# Shaping a minibinder against an HxlR-type helix-turn-helix protein

An arginine, long and positively charged, projects from a helix of the target, an HTH hxlR-type domain-containing protein from Methanomicrobiales. Nearby lie a valine and a loop with adjacent prolines. Nothing here is measured in a laboratory: the structures are computed, and each effect is judged from how a prediction model rates the interface.

Target sequence: MAINSESDALPIHVYIRVIGGKWKPEILWFLRKGPVRFGELMKLIPGITQVTLTKNLRELEADGIVIRTVFPEIPPRVEYSLTEFGESVFPVLDAISAWGRRFFRYKKEIPEE

Starting binder, 92 residues: SRLERRLRSLIRLLENAREALEGVPSGREAMAEIEEALAVVRELLASGKATEETVEHAYDYAMYPLYDFFEDLVAAGLFPSVEEVYEAYMNN

Folding the sequences together gives this model.
């Protein structure tokens, strides 16, 4: 279910619900450079199935993060892109990635017993 | 051919979804999308020129309206998950 207000979730939980999970960060990462066809996303994300990709894209659409565009061809070409608001997620993803790299350095510096 | 069998399976799935949505007031928008997908897939089959790529694109296009239908089958208790609906219909 899409998150519609602060009364639906604490702000700290919004990240997890909206862009968390195994697939959504990777989907968003590939959409960063512009519109991508559904079939190309399938190739870029090994192990994802059509139904799983559809599920995640529909959730991102419902939360206003991505746009689905259908071009008139036979059969139609389907592309996904980020909304303006969806593009605002990348400072957050960048910060999370940076923290993760620092965590790995920190772990390597801790003596193991 | 194998490609034609896949398109016929997709047509059957779309027809089943159409029937399941018939008479449901909240399903009018989904019905229109199912009908549009059905027309596209039937045109591709009738062309006799389906390729692996165009069959893949047809499935990709149809998955959006079909996802609601998959959820309905799960909610009715006919399948334990949308993934199992997908496997049953995509591997026939």
């Amino acid at each position: 279910m899409a998150i519609n207000s602060e009364s639906d979730a604490l702000p700290i939980h919004v990240y997890i619900r909206v862009i968390g999970g195994k697939w959504k960060p990777e989907i968003l990462w590939f959409l960063r450079k512009g519109p991508v066809r559904f079939g190309e996303l399938m190739k870029l994300i090994p192990g994802i199935t059509q139904v799983t990709l559809t599920k995640n894209l529909r959730e991102l659409e419902a939360d206003g993060i991505v746009i689905r565009t259908v071009f008139p061809e036979i059969p139609p070409r389907v592309e996904y892109s980020l909304t303006e608001f969806g593009e605002s997620v990348f400072p957050v993803l960048d910060a999370i990635s940076a923290w993760g790299r620092r965590f790995f350095r920190y772990k390597k510096e801790i003596p193991e017993e | 051919s194998r490609l034609e069998r896949r398109l016929r399976s997709l047509i059957r799935l779309l027809e089943n979804a159409r029937e399941a949505l018939e008479g449901v007031p909240s399903g009018r928008e989904a019905m229109a999308e199912i009908e549009e997908a059905l027309a596209v897939v039937r045109e591709l089959l009738a062309s006799g020129k389906a390729t692996e790529e165009t069959v893949e694109h047809a499935y990709d296009y149809a998955m959006y309206p079909l996802y609601d239908f998959f959820e309905d089958l799960v909610a009715a208790g006919l399948f334990p998950s949308v993934e199992e609906v997908y496997e049953a219909y995509m591997n026939n």

Each mutant is made from, and compared with, the reference, meaning the best design so far.

## Around target Arg58 and Val51

Y64H in the binder's helix 3, together with Y86V in helix 4, is predicted to be tolerated. Tyr64 packs against target Arg58 and Arg68 and hydrogen-bonds to target Glu61, whereas histidine keeps the Arg68 contact and hydrogen-bonds to Arg58. Val86 retains the tyrosine's contact with target Val51 but loses Gln50, and binder Phe70 and Val82 leave Val51. With no net gain, the reference stays.

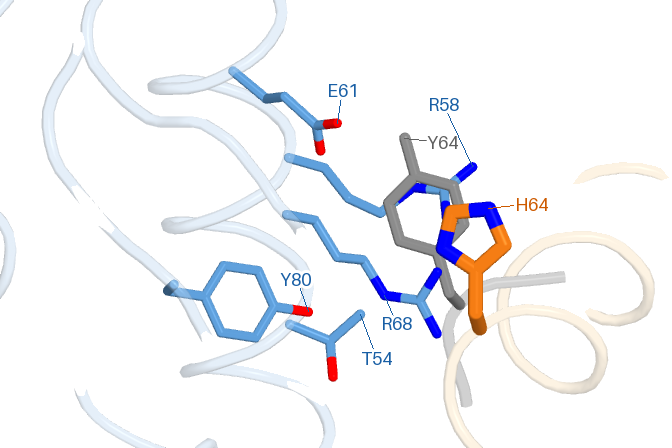
Y64H near target Arg58, Glu61 and Arg68, with the old side chain in gray, the new in orange and target residues in blue. Dashes in these pictures mark polar contacts in a single prediction; the text counts only contacts that most of the models share.

The helix 3 pair A58G and F70Q is predicted to be severely damaging. In the reference, Ala58 rests on target Pro75 and Phe70 on target Val51. The mutant cannot be placed reliably, so its contacts are unknown. Glycine removes a methyl group and tends to loosen helices, while glutamine puts a polar group against a hydrophobic one; either could contribute.

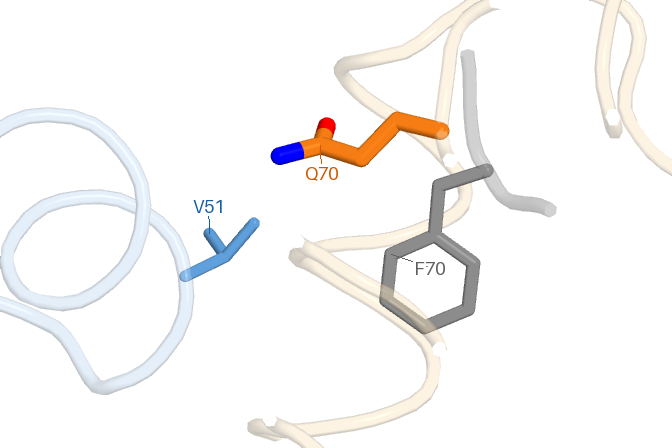
F70Q beside target Val51, with the mutant laid onto the reference pose.

## The proline loop and its surroundings

With E56L and A58Y, also in helix 3, the binder is predicted to bind far more weakly. Glu56 has no steady partner at this stage, and the mutant has no dependable pose. A tyrosine may be too large for the space where alanine meets target Pro75.

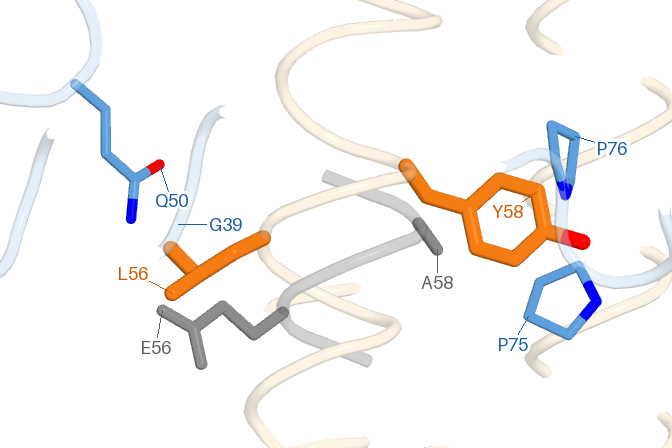
E56L and A58Y near target Gly39, Gln50, Pro75 and Pro76.

Combining Y64F in helix 3 with V82R in helix 4 is predicted to be damaging. Phenylalanine lacks the hydroxyl for bonding to target Glu61, and arginine replaces a hydrophobic neighbour of target Val51 with a charge. The pose is uncertain, and the two effects cannot be separated.

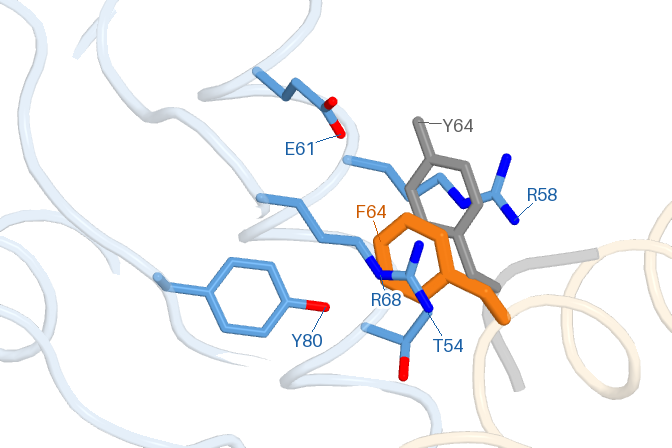
Y64F among target Thr54, Arg58, Glu61, Arg68 and Tyr80.

A58E and Y86D, in helices 3 and 4, are predicted to weaken binding greatly. No trustworthy pose emerges. The original residues pack on target Pro75 and on target Gln50 and Val51, respectively, and acids would probably pay a price for shedding water against these uncharged surfaces.

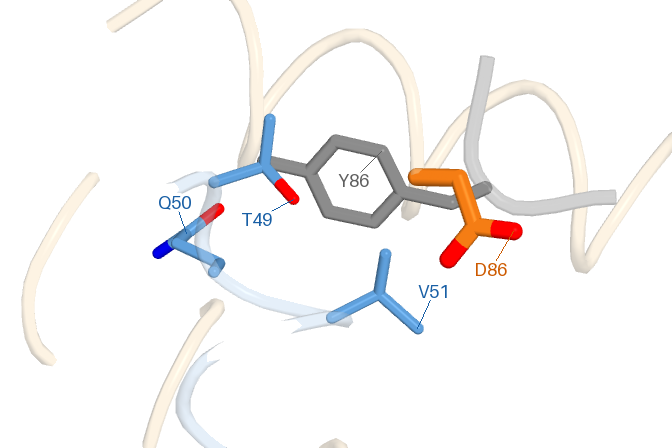
Y86D near target Thr49, Gln50 and Val51, overlaid on the reference pose.

The mutant carrying A58P and Y59M is predicted to bind more weakly, with its placement left unresolved. Tyr59 has no steady target contact, while proline in place of Ala58 could distort helix 3 where it meets target Pro75. Glycine, tyrosine, glutamate and proline here all accompany losses, suggesting a need for a small, helix-friendly residue, though each comes with a second substitution.

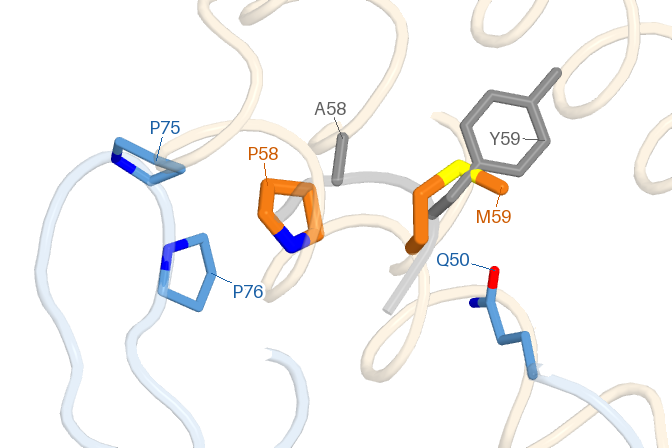
A58P and Y59M near target Gln50, Pro75 and Pro76.

Y61R with Y64Q, a turn apart on helix 3, is predicted to be highly damaging. Tyr61 normally lies against target Pro76 and Val78, a good setting for an aromatic ring. Arginine may fit poorly there and would bring positive charge toward an arginine-rich site. Without a reliable pose, the glutamine's part is unknown.

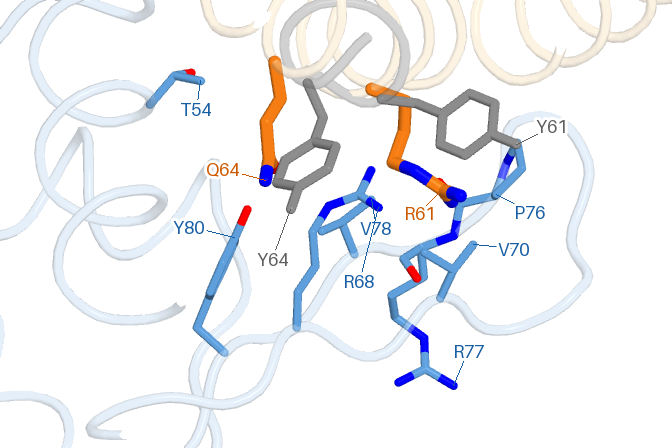
Y61R and Y64Q on the reference pose, near target Arg68, Pro76, Val78 and Tyr80.

L44F in helix 2 and E84A in helix 4 are together predicted to be strongly advantageous. Leu44 has no steady target contact, but phenylalanine reaches target Ile74 and Pro75, while binder Val40 gives up Pro75. Position 84 makes no steady contact either way. Covering the hydrophobic loop is the likelier explanation, although neither substitution is tested alone. This mutant becomes the reference.

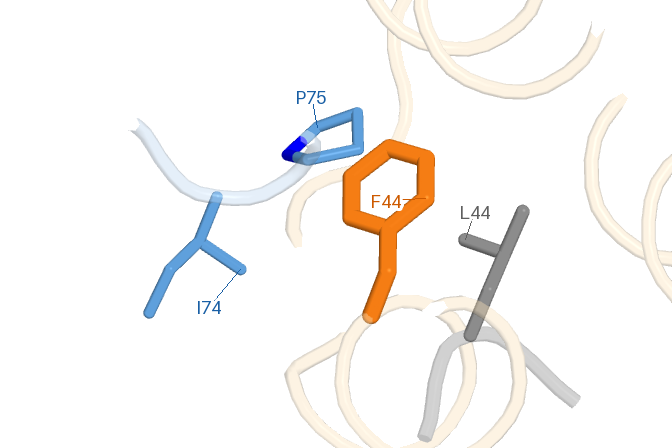
L44F beside target Ile74 and Pro75.

On that background, E53R and Y61M in helix 3 are predicted to make binding much weaker. Glu53 forms a salt bridge with target Arg37 in the reference, so reversing its charge could create repulsion. Methionine also removes the flat ring from target Pro76 and Val78. The pose is too uncertain to show which matters.

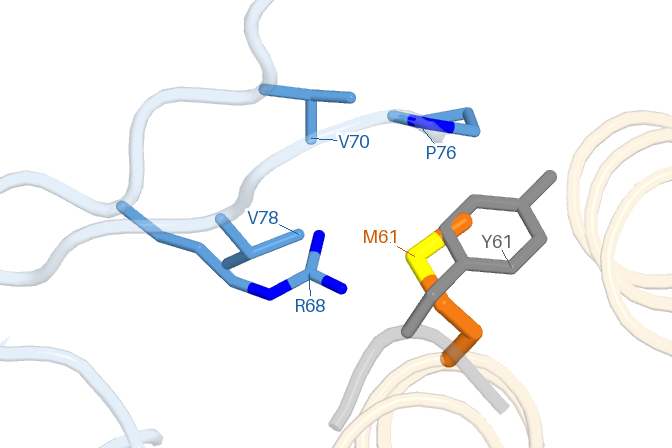
Y61M near target Arg68, Val70, Pro76 and Val78.

## Along the target helix and back to the loop

On its own, Y86F in helix 4 is predicted to be damaging. The ring still touches target Val51, but both the hydrogen bond and the packing with target Gln50 disappear. Elsewhere, binder Tyr61 gains a backbone hydrogen bond with target Arg68, and binder His57 leaves target Arg77. The hydroxyl seems useful here, though not universally required: valine is tolerated alongside Y64H in the starting design.

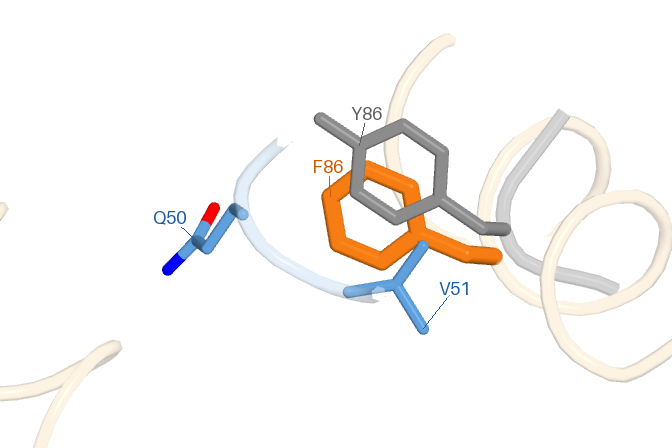
Y86F next to target Gln50 and Val51.

For E43Q in helix 2 with T54V in helix 3, the prediction is far weaker binding. Binder Glu43 only grazes target Ile74, and binder Thr54 packs on target Pro75. Both replacements roughly preserve shape, so these contacts do not explain a loss this large, and the mutant offers no reliable pose to inspect.

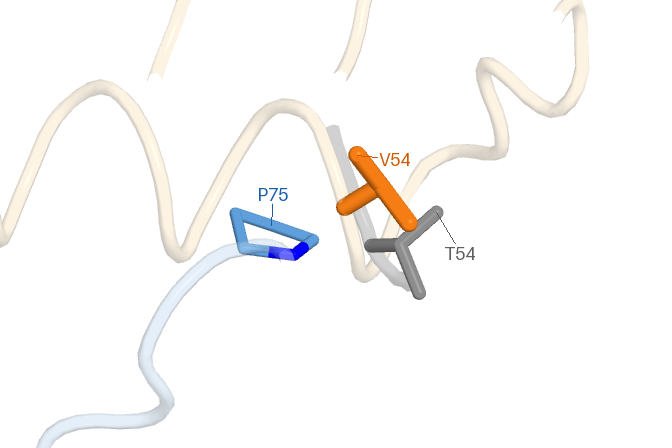
T54V beside target Pro75, superimposed on the reference pose.

Y67W plus D68Q, neighbours in helix 3, is predicted to be very damaging. Tryptophan touches the same target residues as tyrosine: Val51, Thr54, Lys55 and Arg58. Glutamine reduces the salt bridge with Arg58 to a neutral hydrogen bond, and binder Phe70 loses Val51. Lost charge pairing, the bulkier ring or both may be responsible.

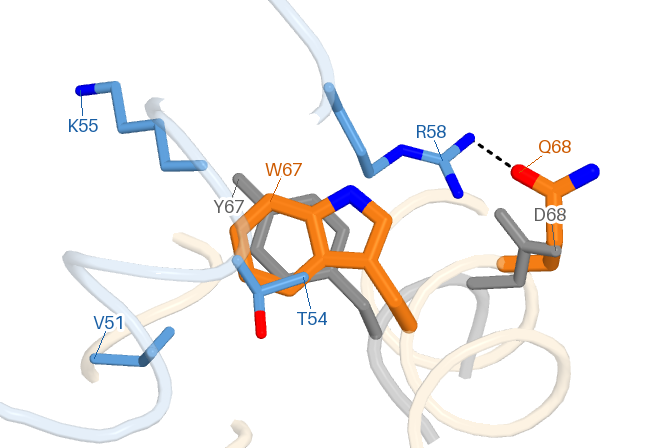
Y67W and D68Q facing target Val51, Thr54, Lys55 and Arg58.

The single substitution Y64D in helix 3 is predicted to be advantageous. Aspartate gives up the hydrogen bond to target Glu61 and keeps contact with target Arg68, while forming a salt bridge and a backbone hydrogen bond with target Arg58. Binder Glu56 and Asp60 also gain salt bridges to target Arg37. Negative charge apparently offers something that the histidine, phenylalanine and glutamine tried here do not, and Asp64 joins the reference.

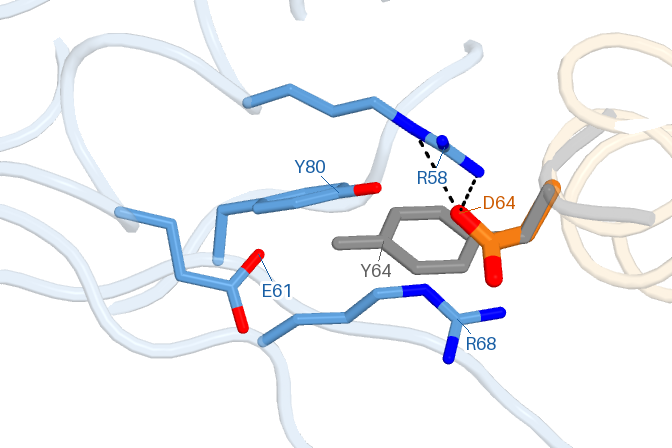
Y64D among target Arg58, Glu61, Arg68 and Tyr80.

## Near target Phe38 and Gln50

With M63Q and F70M in helix 3, the binder is predicted to bind more tightly. In the reference, Met63 packs on target Phe38 and Gln50; glutamine keeps Phe38 and hydrogen-bonds to Gln50. Met70 preserves the phenylalanine's contact with target Val51. The amide pairing or methionine's flexibility could each help, and both substitutions are carried forward.

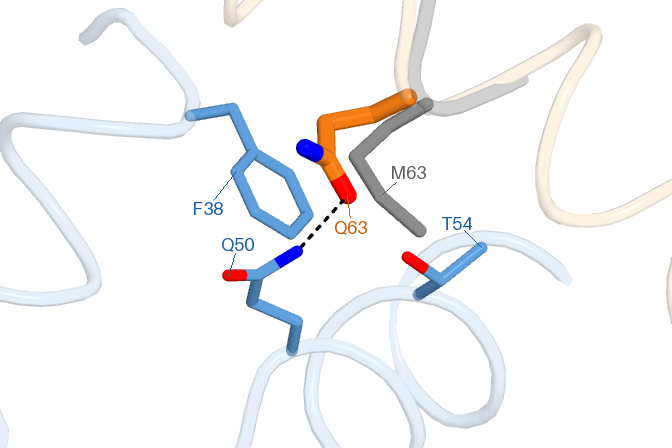
M63Q near target Phe38, Gln50 and Thr54.

A32R in helix 2 and Q63F in helix 3 are predicted to be tolerated. Position 32 has no steady target contact before or after. Phe63 packs on target Phe38 and Gln50 without the hydrogen bond, suggesting that this bond is dispensable. Binder Met70 loses target Val51, and binder Glu56 comes close to the like charge of target Glu40. The reference is unchanged.

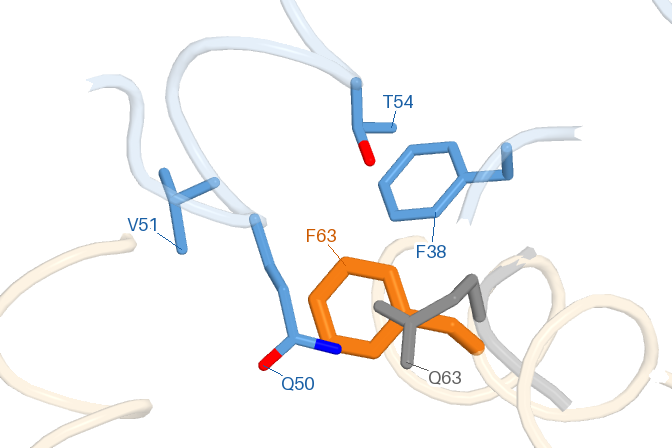
Q63F near target Phe38, Gln50, Val51 and Thr54.

D60F and Y61L in helix 3 are predicted to weaken binding sharply. In the reference, Asp60 forms a salt bridge with target Arg37, packs on target Phe38 and hydrogen-bonds to the backbone of target Gly39. The mutant adopts a different pose, with Phe60 taking over Tyr61's place on target Pro76 and Val78 and Leu61 left without a steady contact. The original acid and ring may together set the helix's position.

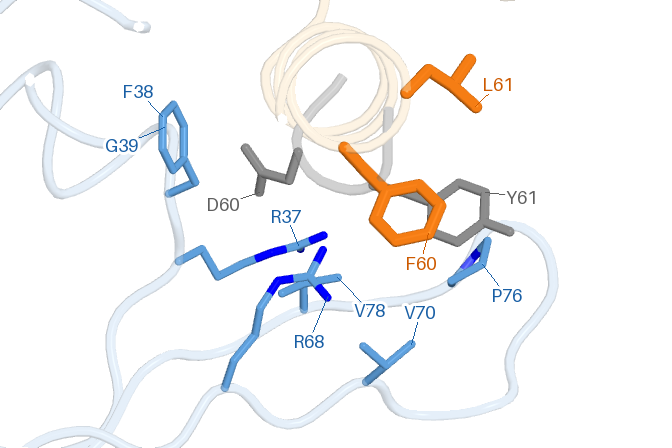
D60F and Y61L near target Arg37, Phe38, Gly39, Pro76 and Val78.

## The whole interface

The best design carries L44F, M63Q, Y64D, F70M and E84A. It has a confidently modelled interface and is predicted to bind far more tightly than the starting binder.

Final sequence: SRLERRLRSLIRLLENAREALEGVPSGREAMAEIEEALAVVREFLASGKATEETVEHAYDYAQDPLYDFMEDLVAAGLFPSVEAVYEAYMNN

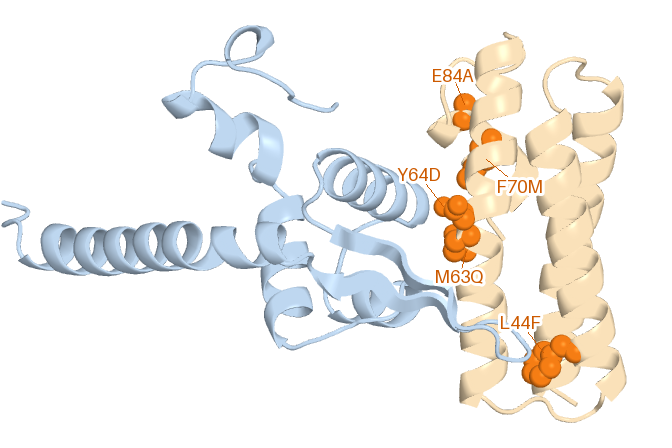
The final complex, with the target in pale blue, the binder in pale orange and substituted side chains as orange spheres.

The predictions favor acids facing the target's arginines: binder Asp64, Asp68 and Glu71 at Arg58, and binder Glu56 and Asp60 at Arg37. Of these, only Asp64 is supported by a single substitution. Over the target's proline loop, they favor aromatic rings at binder positions 44 and 61, with small Ala58 and Thr54 against Pro75. Around target Val51, they favor binder Tyr67, hydrophobic residues at 70 and 82, and Tyr86, whose hydroxyl reaches target Gln50. Binder position 63 accepts either glutamine or phenylalanine.

The changes to avoid, inferred mostly from paired substitutions, are replacing binder Ala58 or Tyr61, enlarging Tyr67, neutralizing or reversing acids that meet the target's arginines, and placing polar or charged groups against target Val51.